The target was the immunity repressor.

Target sequence: MDDYGKRFGDAVAAELRAQRARKRITFDALAAQTGLAKTTVLNYLNGHRDIPMPAFFDLCRALDVSPRAIFLAAQDAIEDQ

Starting binder sequence: SEEEEAEEAVEEAERKMREAIELAKKVEGDAEEAKRIIRAAQGAFNFWFPGEGSEESEEEVPPEQVKEGAREISSMLSSAIKLLEKKLQ

The predicted pose of the binder on its target:
């Protein structure tokens, strides 16, 4: 449970980070749009802190990505490893 | 109350997860898309609703946001159930 949950959380963070880079949204803009501190956004997307559910949905809205698509991509990444 | 609604939403997601898993066992044909959806929903559910031991954003998560997360997971599971039901007809 802890190992799988950690891997899933890490995969979610990695996918959100990839989407940020793809859409060329700065960390400053992402922080502004979510209302989160820039350091908090960095910690979440770099995998230093697990992303709480509210922050996850806020980040998805700010990045204009579907939560479902992120969950599916994260699971696919785990299974390709 | 809002808290009770959030708890009901989490329980509903859990019930749909059990239903989807059992339904997938009955399908002998190709059900890989539905199974991928179920596994992703399980991953999200286990990550945010692990039971004991999760102290991250503990008592501070508003019920509205708990409901949002649980309902997204339920929606994914409903999609998987529909795919499986078509295969069983």

All structures and changes in binding described here were predicted by computer, and none was measured.

## Round 1: p.Phe49Met

Once p.Phe49Met was in the binder's sequence, predicted affinity was lower. Phe49, in the loop after helix 2, had rested against the target's Met53, and methionine kept that contact. A flat, rigid ring may suit this spot better than a flexible chain, although the contacts alone did not explain the loss. The starting sequence remained the working design.

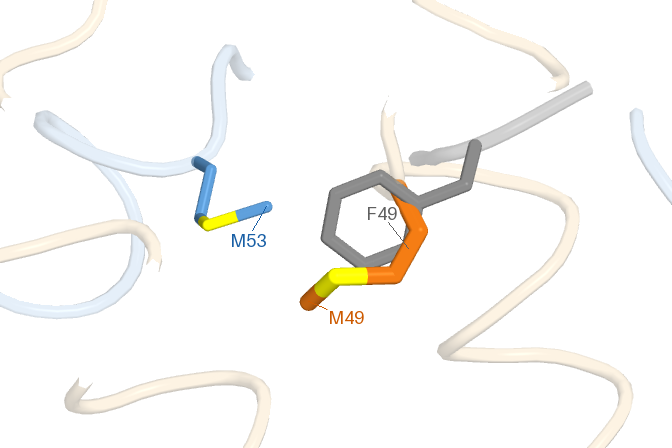
Close-up of p.Phe49Met, with the old side chain in gray, the new one in orange and the target's Met53 in blue. In every panel, a dashed line is a polar contact in that particular model; the description keeps to bonds found in a majority of the models.

## Round 2: p.Val61Leu

It was through p.Val61Leu that the binder was next modified, and its predicted affinity held about steady. Val61, a loop residue, had packed against the target's Pro54. The longer leucine reached Met53 as well, while the binder's Phe47 lost touch with the target's Gly5. The extra hydrophobic reach brought no clear benefit, and valine stayed.

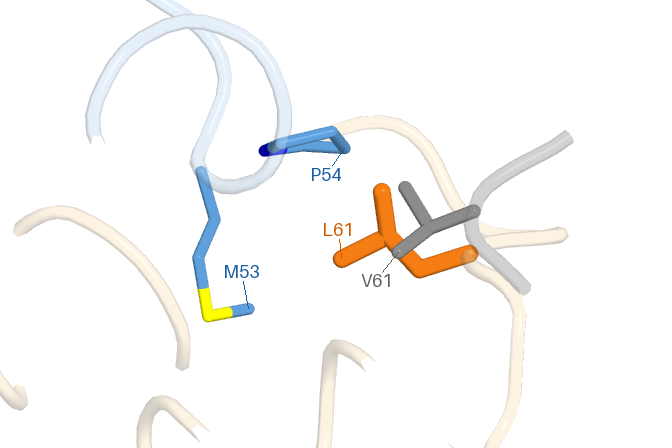
The p.Val61Leu replacement beside the target's Met53 and Pro54.

## Round 3: p.Val61Asn

Versus the working design, p.Val61Asn was predicted to bind better. The small, polar asparagine lay against the target's Met53 instead of Pro54. Elsewhere, the binder's Trp48 gained the target's Phe57 but gave up Pro52 and a hydrogen bond to the Ile51 backbone, and the binder's Phe47 left the target's Gly5. This mixed exchange offered no obvious reason for the improvement. Asn61 entered the working design.

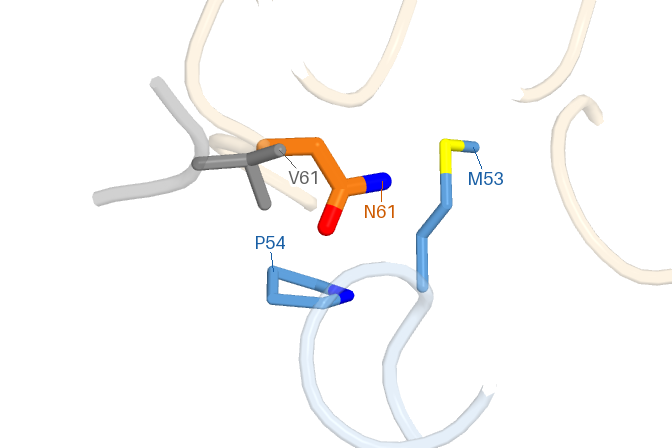
The p.Val61Asn replacement with the target's Met53 and Pro54.

## Round 4: p.Asn61Lys and p.Glu68Asp

Pairing p.Asn61Lys with p.Glu68Asp on the binder sent predicted binding far below that of the working design. Lysine still touched the target's Met53. In helix 4, Asp68 stayed against the target's Phe57 but lacked the salt bridge that glutamate had made with the target's Arg61. Aspartate is one carbon shorter and may have been unable to reach, but the effects of the two replacements could not be separated. Neither was kept.

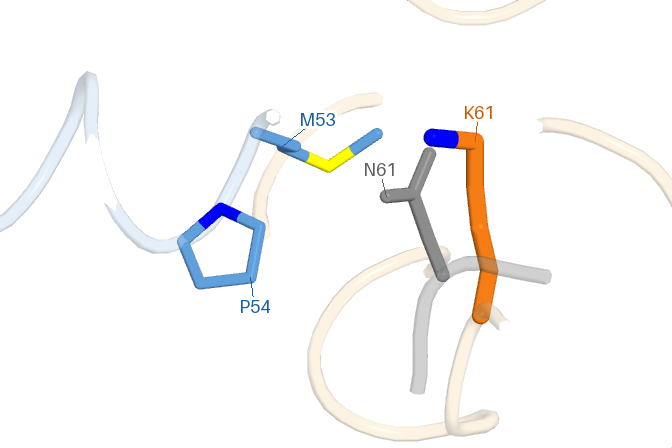
Close-up of p.Asn61Lys near the target's Met53 and Pro54.

## Round 5: p.Phe47Met

With p.Phe47Met in place, the computed affinity was higher. Phe47, in helix 2, had covered the target's Phe8 and Gly9. Methionine retained these and extended to Val12 and Phe71, suggesting that a flexible hydrophobic chain followed this surface more closely than a rigid ring. The binder's Asn61 also gained a hydrogen bond to the backbone of the target's Met53. Met47 joined Asn61 in the working design.

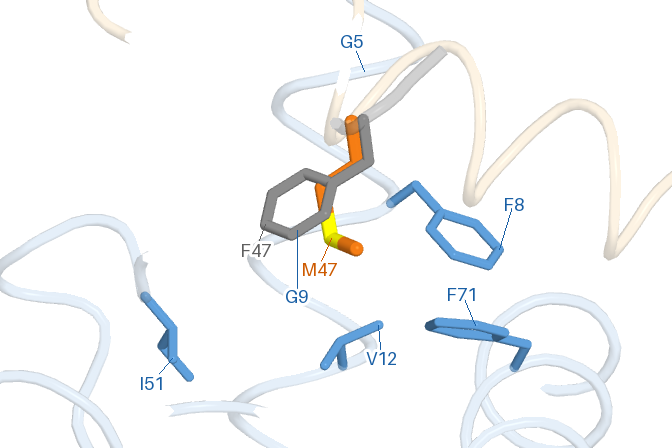
The p.Phe47Met replacement among target residues including Phe8, Gly9, Val12 and Phe71.

## Round 6: p.Arg39His

The binder was then altered by p.Arg39His, and its modelled affinity fell steeply. From helix 2, Arg39 had lain along the target's Gln75 and Glu79, forming a salt bridge with the latter. Histidine kept Gln75, hydrogen-bonded to Glu79 and added a backbone hydrogen bond to the target's Tyr4. These bonds from a shorter, mostly neutral residue apparently could not make up for the charge pair, so arginine stayed.

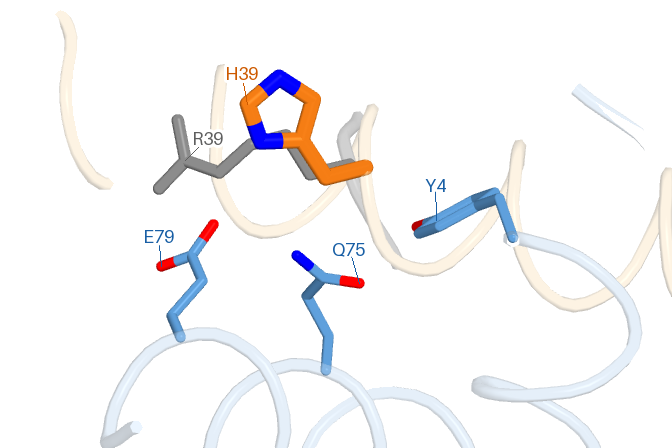
The p.Arg39His replacement with the target's Tyr4, Gln75 and Glu79.

## Round 7: p.Trp48Ile

Compared with the working design, p.Trp48Ile was expected to bind far worse. Trp48, in helix 2, had spread across the target's Met53, Phe56, Phe57 and Phe71, whereas isoleucine reached only Met53. Other binder residues shifted their contacts, with Met47 picking up the target's Phe56 and Ala40 losing Phe71. The smaller, branched side chain probably left much of this aromatic patch uncovered. Tryptophan was retained.

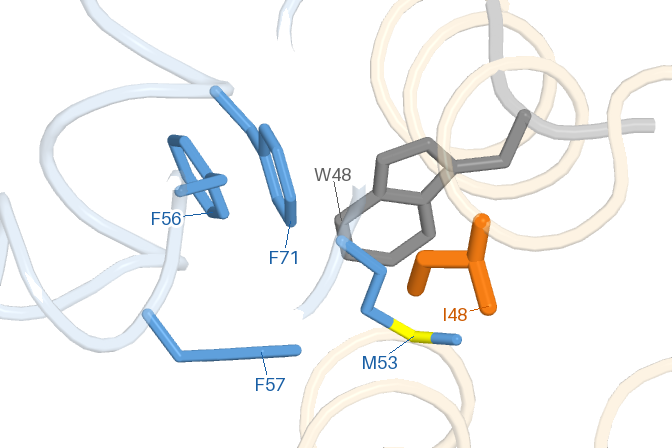
Close-up of p.Trp48Ile facing the target's Met53, Phe56, Phe57 and Phe71.

## Round 8: p.Pro62Arg

Placing p.Pro62Arg on the binder brought predicted binding down relative to the working design. Pro62, in a loop, had only grazed the target's Pro54, and arginine found no lasting partner. So faint a contact hardly explained the decline. Proline restricts backbone motion and may have helped to position its neighbor Asn61. The replacement was set aside.

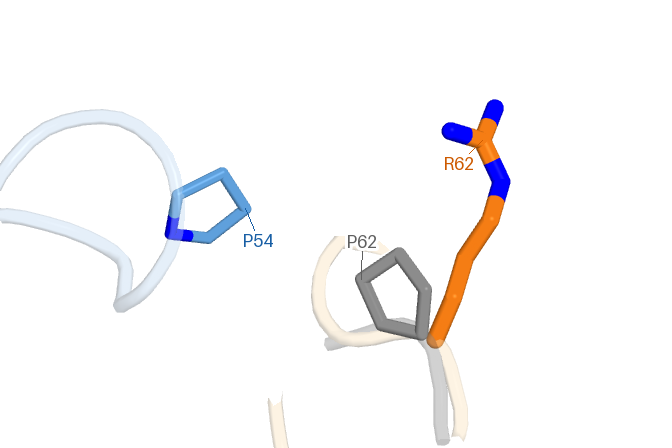
The p.Pro62Arg replacement near the target's Pro54.

## Round 9: p.Ala44Tyr

Once the binder carried p.Ala44Tyr, predicted affinity was much lower. Ala44, in helix 2, had nestled against the target's Phe8 and Phe71. With tyrosine, the binder could not be placed reliably on the target, so its contacts were uncertain. A large ring may simply not have fitted where a methyl group had sat. Alanine stayed.

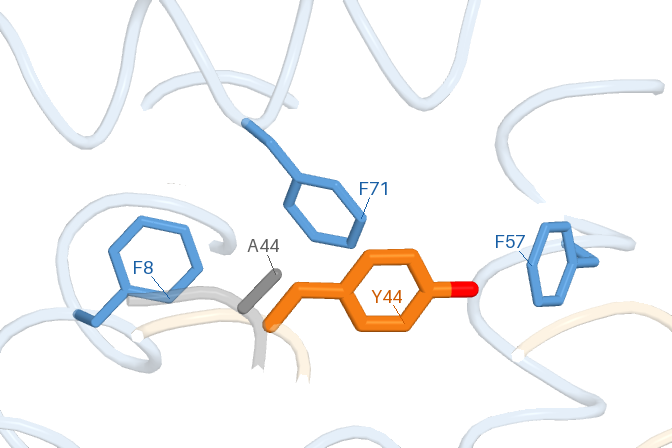
The p.Ala44Tyr replacement with the target's Phe8, Phe57 and Phe71.

## Round 10: p.Ala44Trp

Through p.Ala44Trp the binder was changed at the same position, and its computed affinity dropped sharply. Tryptophan touched the target's Phe71 but no longer Phe8. Over in helix 4, the binder's Glu72 lost the target's Pro67, and its Met76 lost Phe71. Together with the tyrosine result, this suggested that bulk at position 44 wedged the surfaces apart. The working design kept Ala44.

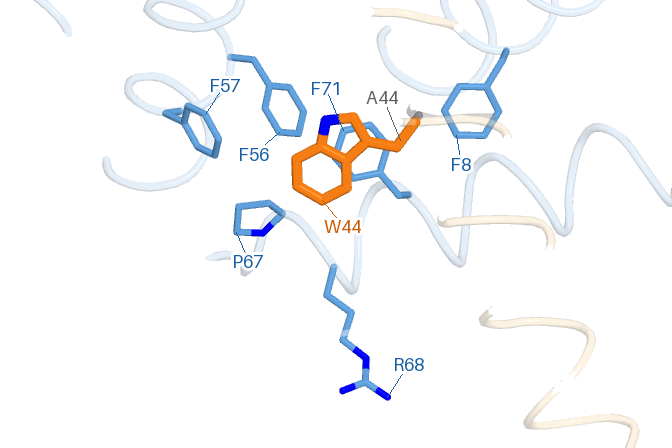
Close-up of p.Ala44Trp among target residues including Phe8, Pro67 and Phe71.

## Round 11: p.Arg36Trp

Against the working design, p.Arg36Trp was predicted to bind worse. Arg36, in helix 2, had leaned on the target's Leu72 and formed a salt bridge with Asp76. Tryptophan covered Leu72, Gln75 and Asp76 and hydrogen-bonded to the last of these, and further contacts appeared elsewhere. The broader footprint seemingly did not repay the loss of a positive charge opposite an acidic residue. Arginine was retained.

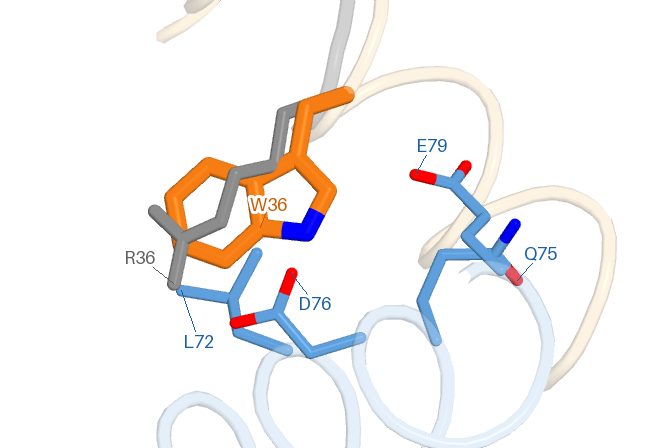
The p.Arg36Trp replacement beside the target's Leu72, Gln75, Asp76 and Glu79.

## Round 12: p.Arg36Asn

Introducing p.Arg36Asn on the binder left predicted binding well below that of the working design. The short asparagine merely brushed the target's Leu72, Gln75 and Glu79, and the salt bridge to Asp76 was gone. Tryptophan had lost the charge but preserved the packing, while asparagine gave up both, which may explain its larger penalty. Arg36 stayed in place.

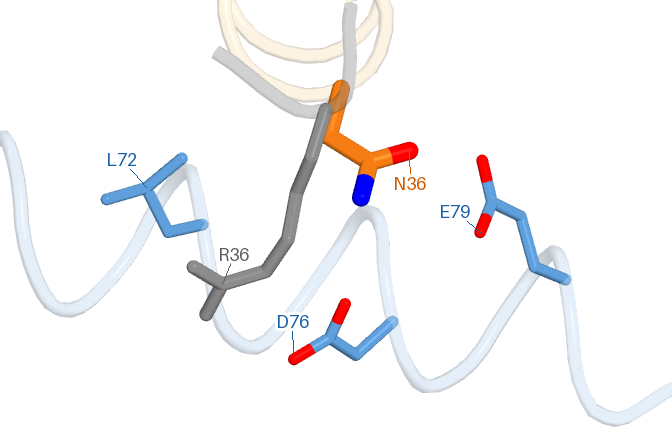
The p.Arg36Asn replacement with the target's Leu72, Asp76 and Glu79.

## Round 13: p.Ala40Pro

When p.Ala40Pro entered the sequence, expected affinity was far lower. Like alanine, proline packed against the target's Phe71, Leu72 and Gln75. However, the binder's Arg36 lost the target's Leu72, its Glu72 lost Pro67, and its Asn61 lost the hydrogen bond to Met53. Proline cannot donate a helical backbone hydrogen bond, so it probably distorted helix 2 and unsettled the wider interface. It was not adopted.

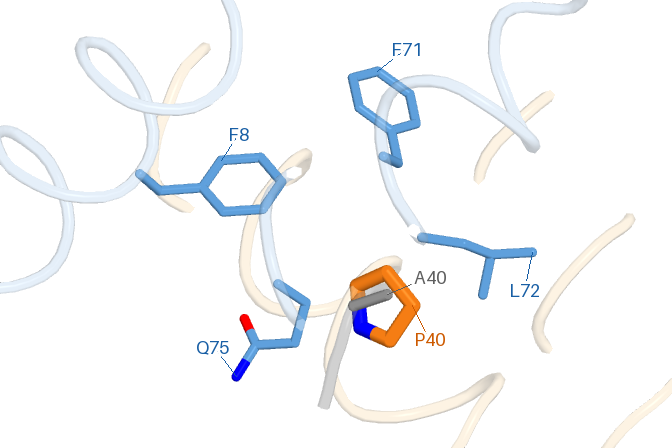
Close-up of p.Ala40Pro against the target's Phe8, Phe71, Leu72 and Gln75.

## Round 14: p.Trp48Leu and p.Asn61Asp

The binder was modified through p.Trp48Leu and p.Asn61Asp together, and its predicted affinity fell. Leucine, like isoleucine earlier, held on to the target's Met53 but lost Phe56, Phe57 and Phe71. Asp61 only skimmed the target's Met53 and Pro54, without the hydrogen bond that asparagine had made to the Met53 backbone. Either replacement could have contributed, and neither was carried forward.

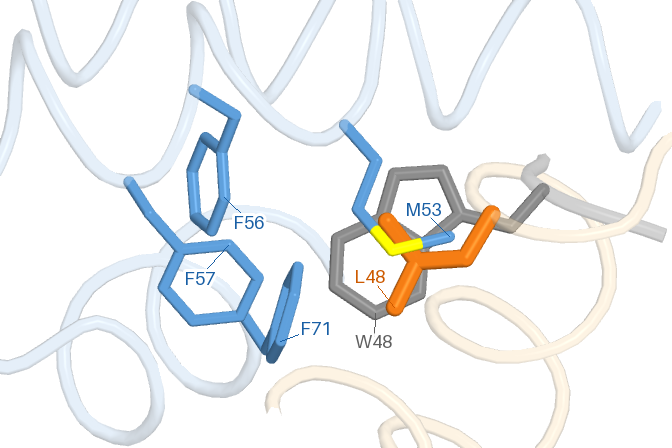
The p.Trp48Leu replacement with the target's Met53, Phe56, Phe57 and Phe71.

## Round 15: p.Glu55Gln

Versus the working design, p.Glu55Gln was computed to bind about equally well. Position 55 lay in the binder's helix 3, where neither glutamate nor glutamine made sustained contact with the target. Removing a charge there appeared to matter little, and the working design was unchanged.

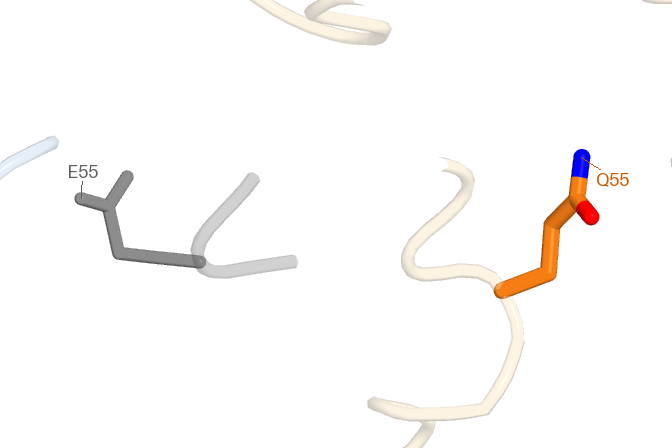
Close-up of p.Glu55Gln, with the old binder laid onto the new pose and no target residue near enough to draw.

## Round 16: p.Gly69Met and p.Ser79Glu

Combining p.Gly69Met and p.Ser79Glu on the binder put predicted binding above that of the working design. Both positions lay in helix 4. Gly69 had scarcely met the target's Phe57, whereas methionine packed against Met53, Phe56, Phe57 and Phe71. Ser79 had only brushed the target's Arg68, and glutamate formed a salt bridge with it.

The binder's Trp48 exchanged the target's Phe57 for Ile51 and Pro52, its Val66 gained Met53, and its Ala40 and Met47 let go of Phe71. Filling a hydrophobic gap and pairing a charge were both plausible benefits, but neither replacement was tried alone. Both entered the working design.

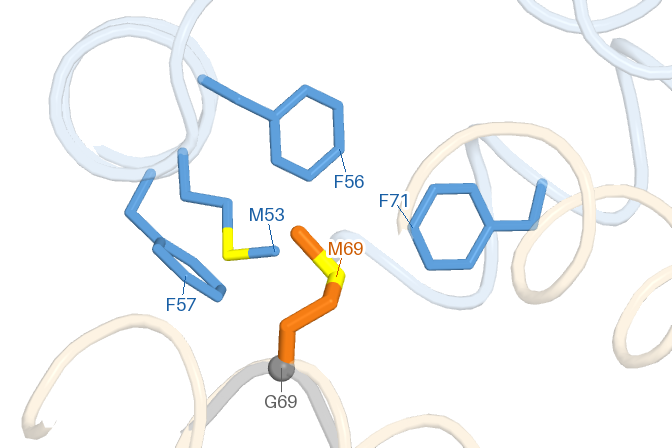
The p.Gly69Met replacement among the target's Met53, Phe56, Phe57 and Phe71.

## Round 17: p.Glu11Arg

Once p.Glu11Arg was in the sequence, predicted affinity was essentially unchanged. Neither side chain at this position in the binder's helix 1 engaged the target consistently, which probably explains why even a charge reversal was tolerated. Glutamate stayed.

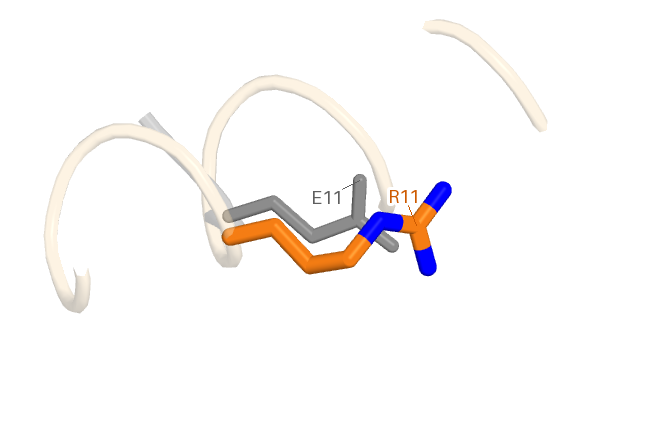
Close-up of p.Glu11Arg, with no target residue close enough to be shown.

## Round 18: p.Glu72Ile

It was by p.Glu72Ile that the binder was altered next, and its modelled affinity stayed about level. Glu72, in helix 4, had been packing against the target's Pro67, and isoleucine added Phe57. The salt bridge that Glu72 made with the target's Arg68 in the starting design was already absent, so there may have been little to lose. The added contact gave no clear gain, and the replacement was not kept.

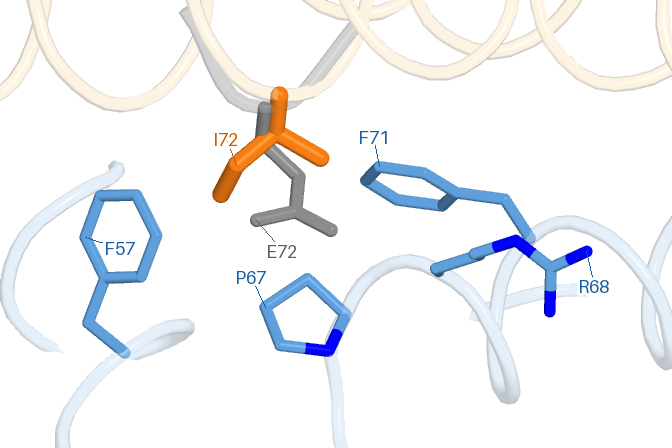
The p.Glu72Ile replacement near the target's Phe57, Pro67, Arg68 and Phe71.

## The resulting design

The best design overall came from round 16 and carried p.Phe47Met, p.Val61Asn, p.Gly69Met and p.Ser79Glu. It was predicted to bind far better than the starting binder, and its interface was modelled with confidence.

Final binder sequence: SEEEEAEEAVEEAERKMREAIELAKKVEGDAEEAKRIIRAAQGAFNMWFPGEGSEESEEENPPEQVKEMAREISSMLSEAIKLLEKKLQ

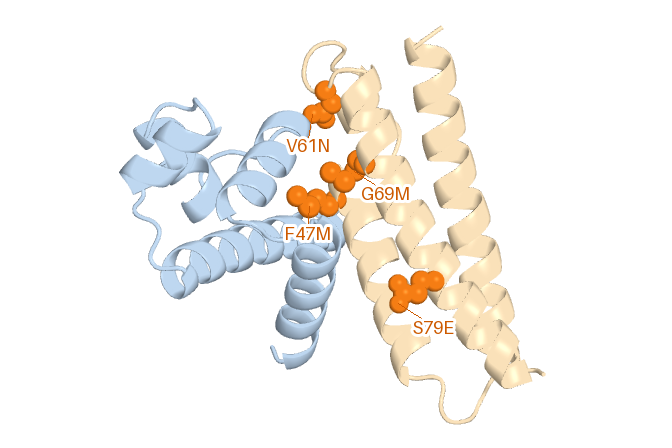
The whole final complex, with the target in pale blue, the binder in pale orange and side chains that differ from the start as orange spheres.

## What the target wants from a binder

The predictions favored broad hydrophobic coverage of the target's Met53, Phe56, Phe57 and Phe71, supplied by the binder's Trp48 and Met69. Beside this patch, they favored a flexible methionine at binder position 47, against the target's Phe8, Gly9 and Val12, and phenylalanine over methionine at binder position 49. In the binder's loop, they preferred Asn61, which came to hydrogen-bond with the target's Met53 backbone, followed by Pro62.

Around this core, the predictions favored long, complementary charges: the binder's Arg36 and Arg39 opposite the target's Asp76 and Glu79, and the binder's Glu79 opposite the target's Arg68. Support for the binder's Met69 and Glu79 came only from their joint trial, and the preference for glutamate over aspartate at binder position 68 likewise rested on a paired change.

Where helix 2 lay close to the target, the predictions favored alanine at binder positions 40 and 44. They argued against proline at 40, large rings at 44, smaller aliphatic side chains at 48 and loss of either arginine's charge. Changes away from the interface made little predicted difference, and extra contacts alone were no guarantee of improvement.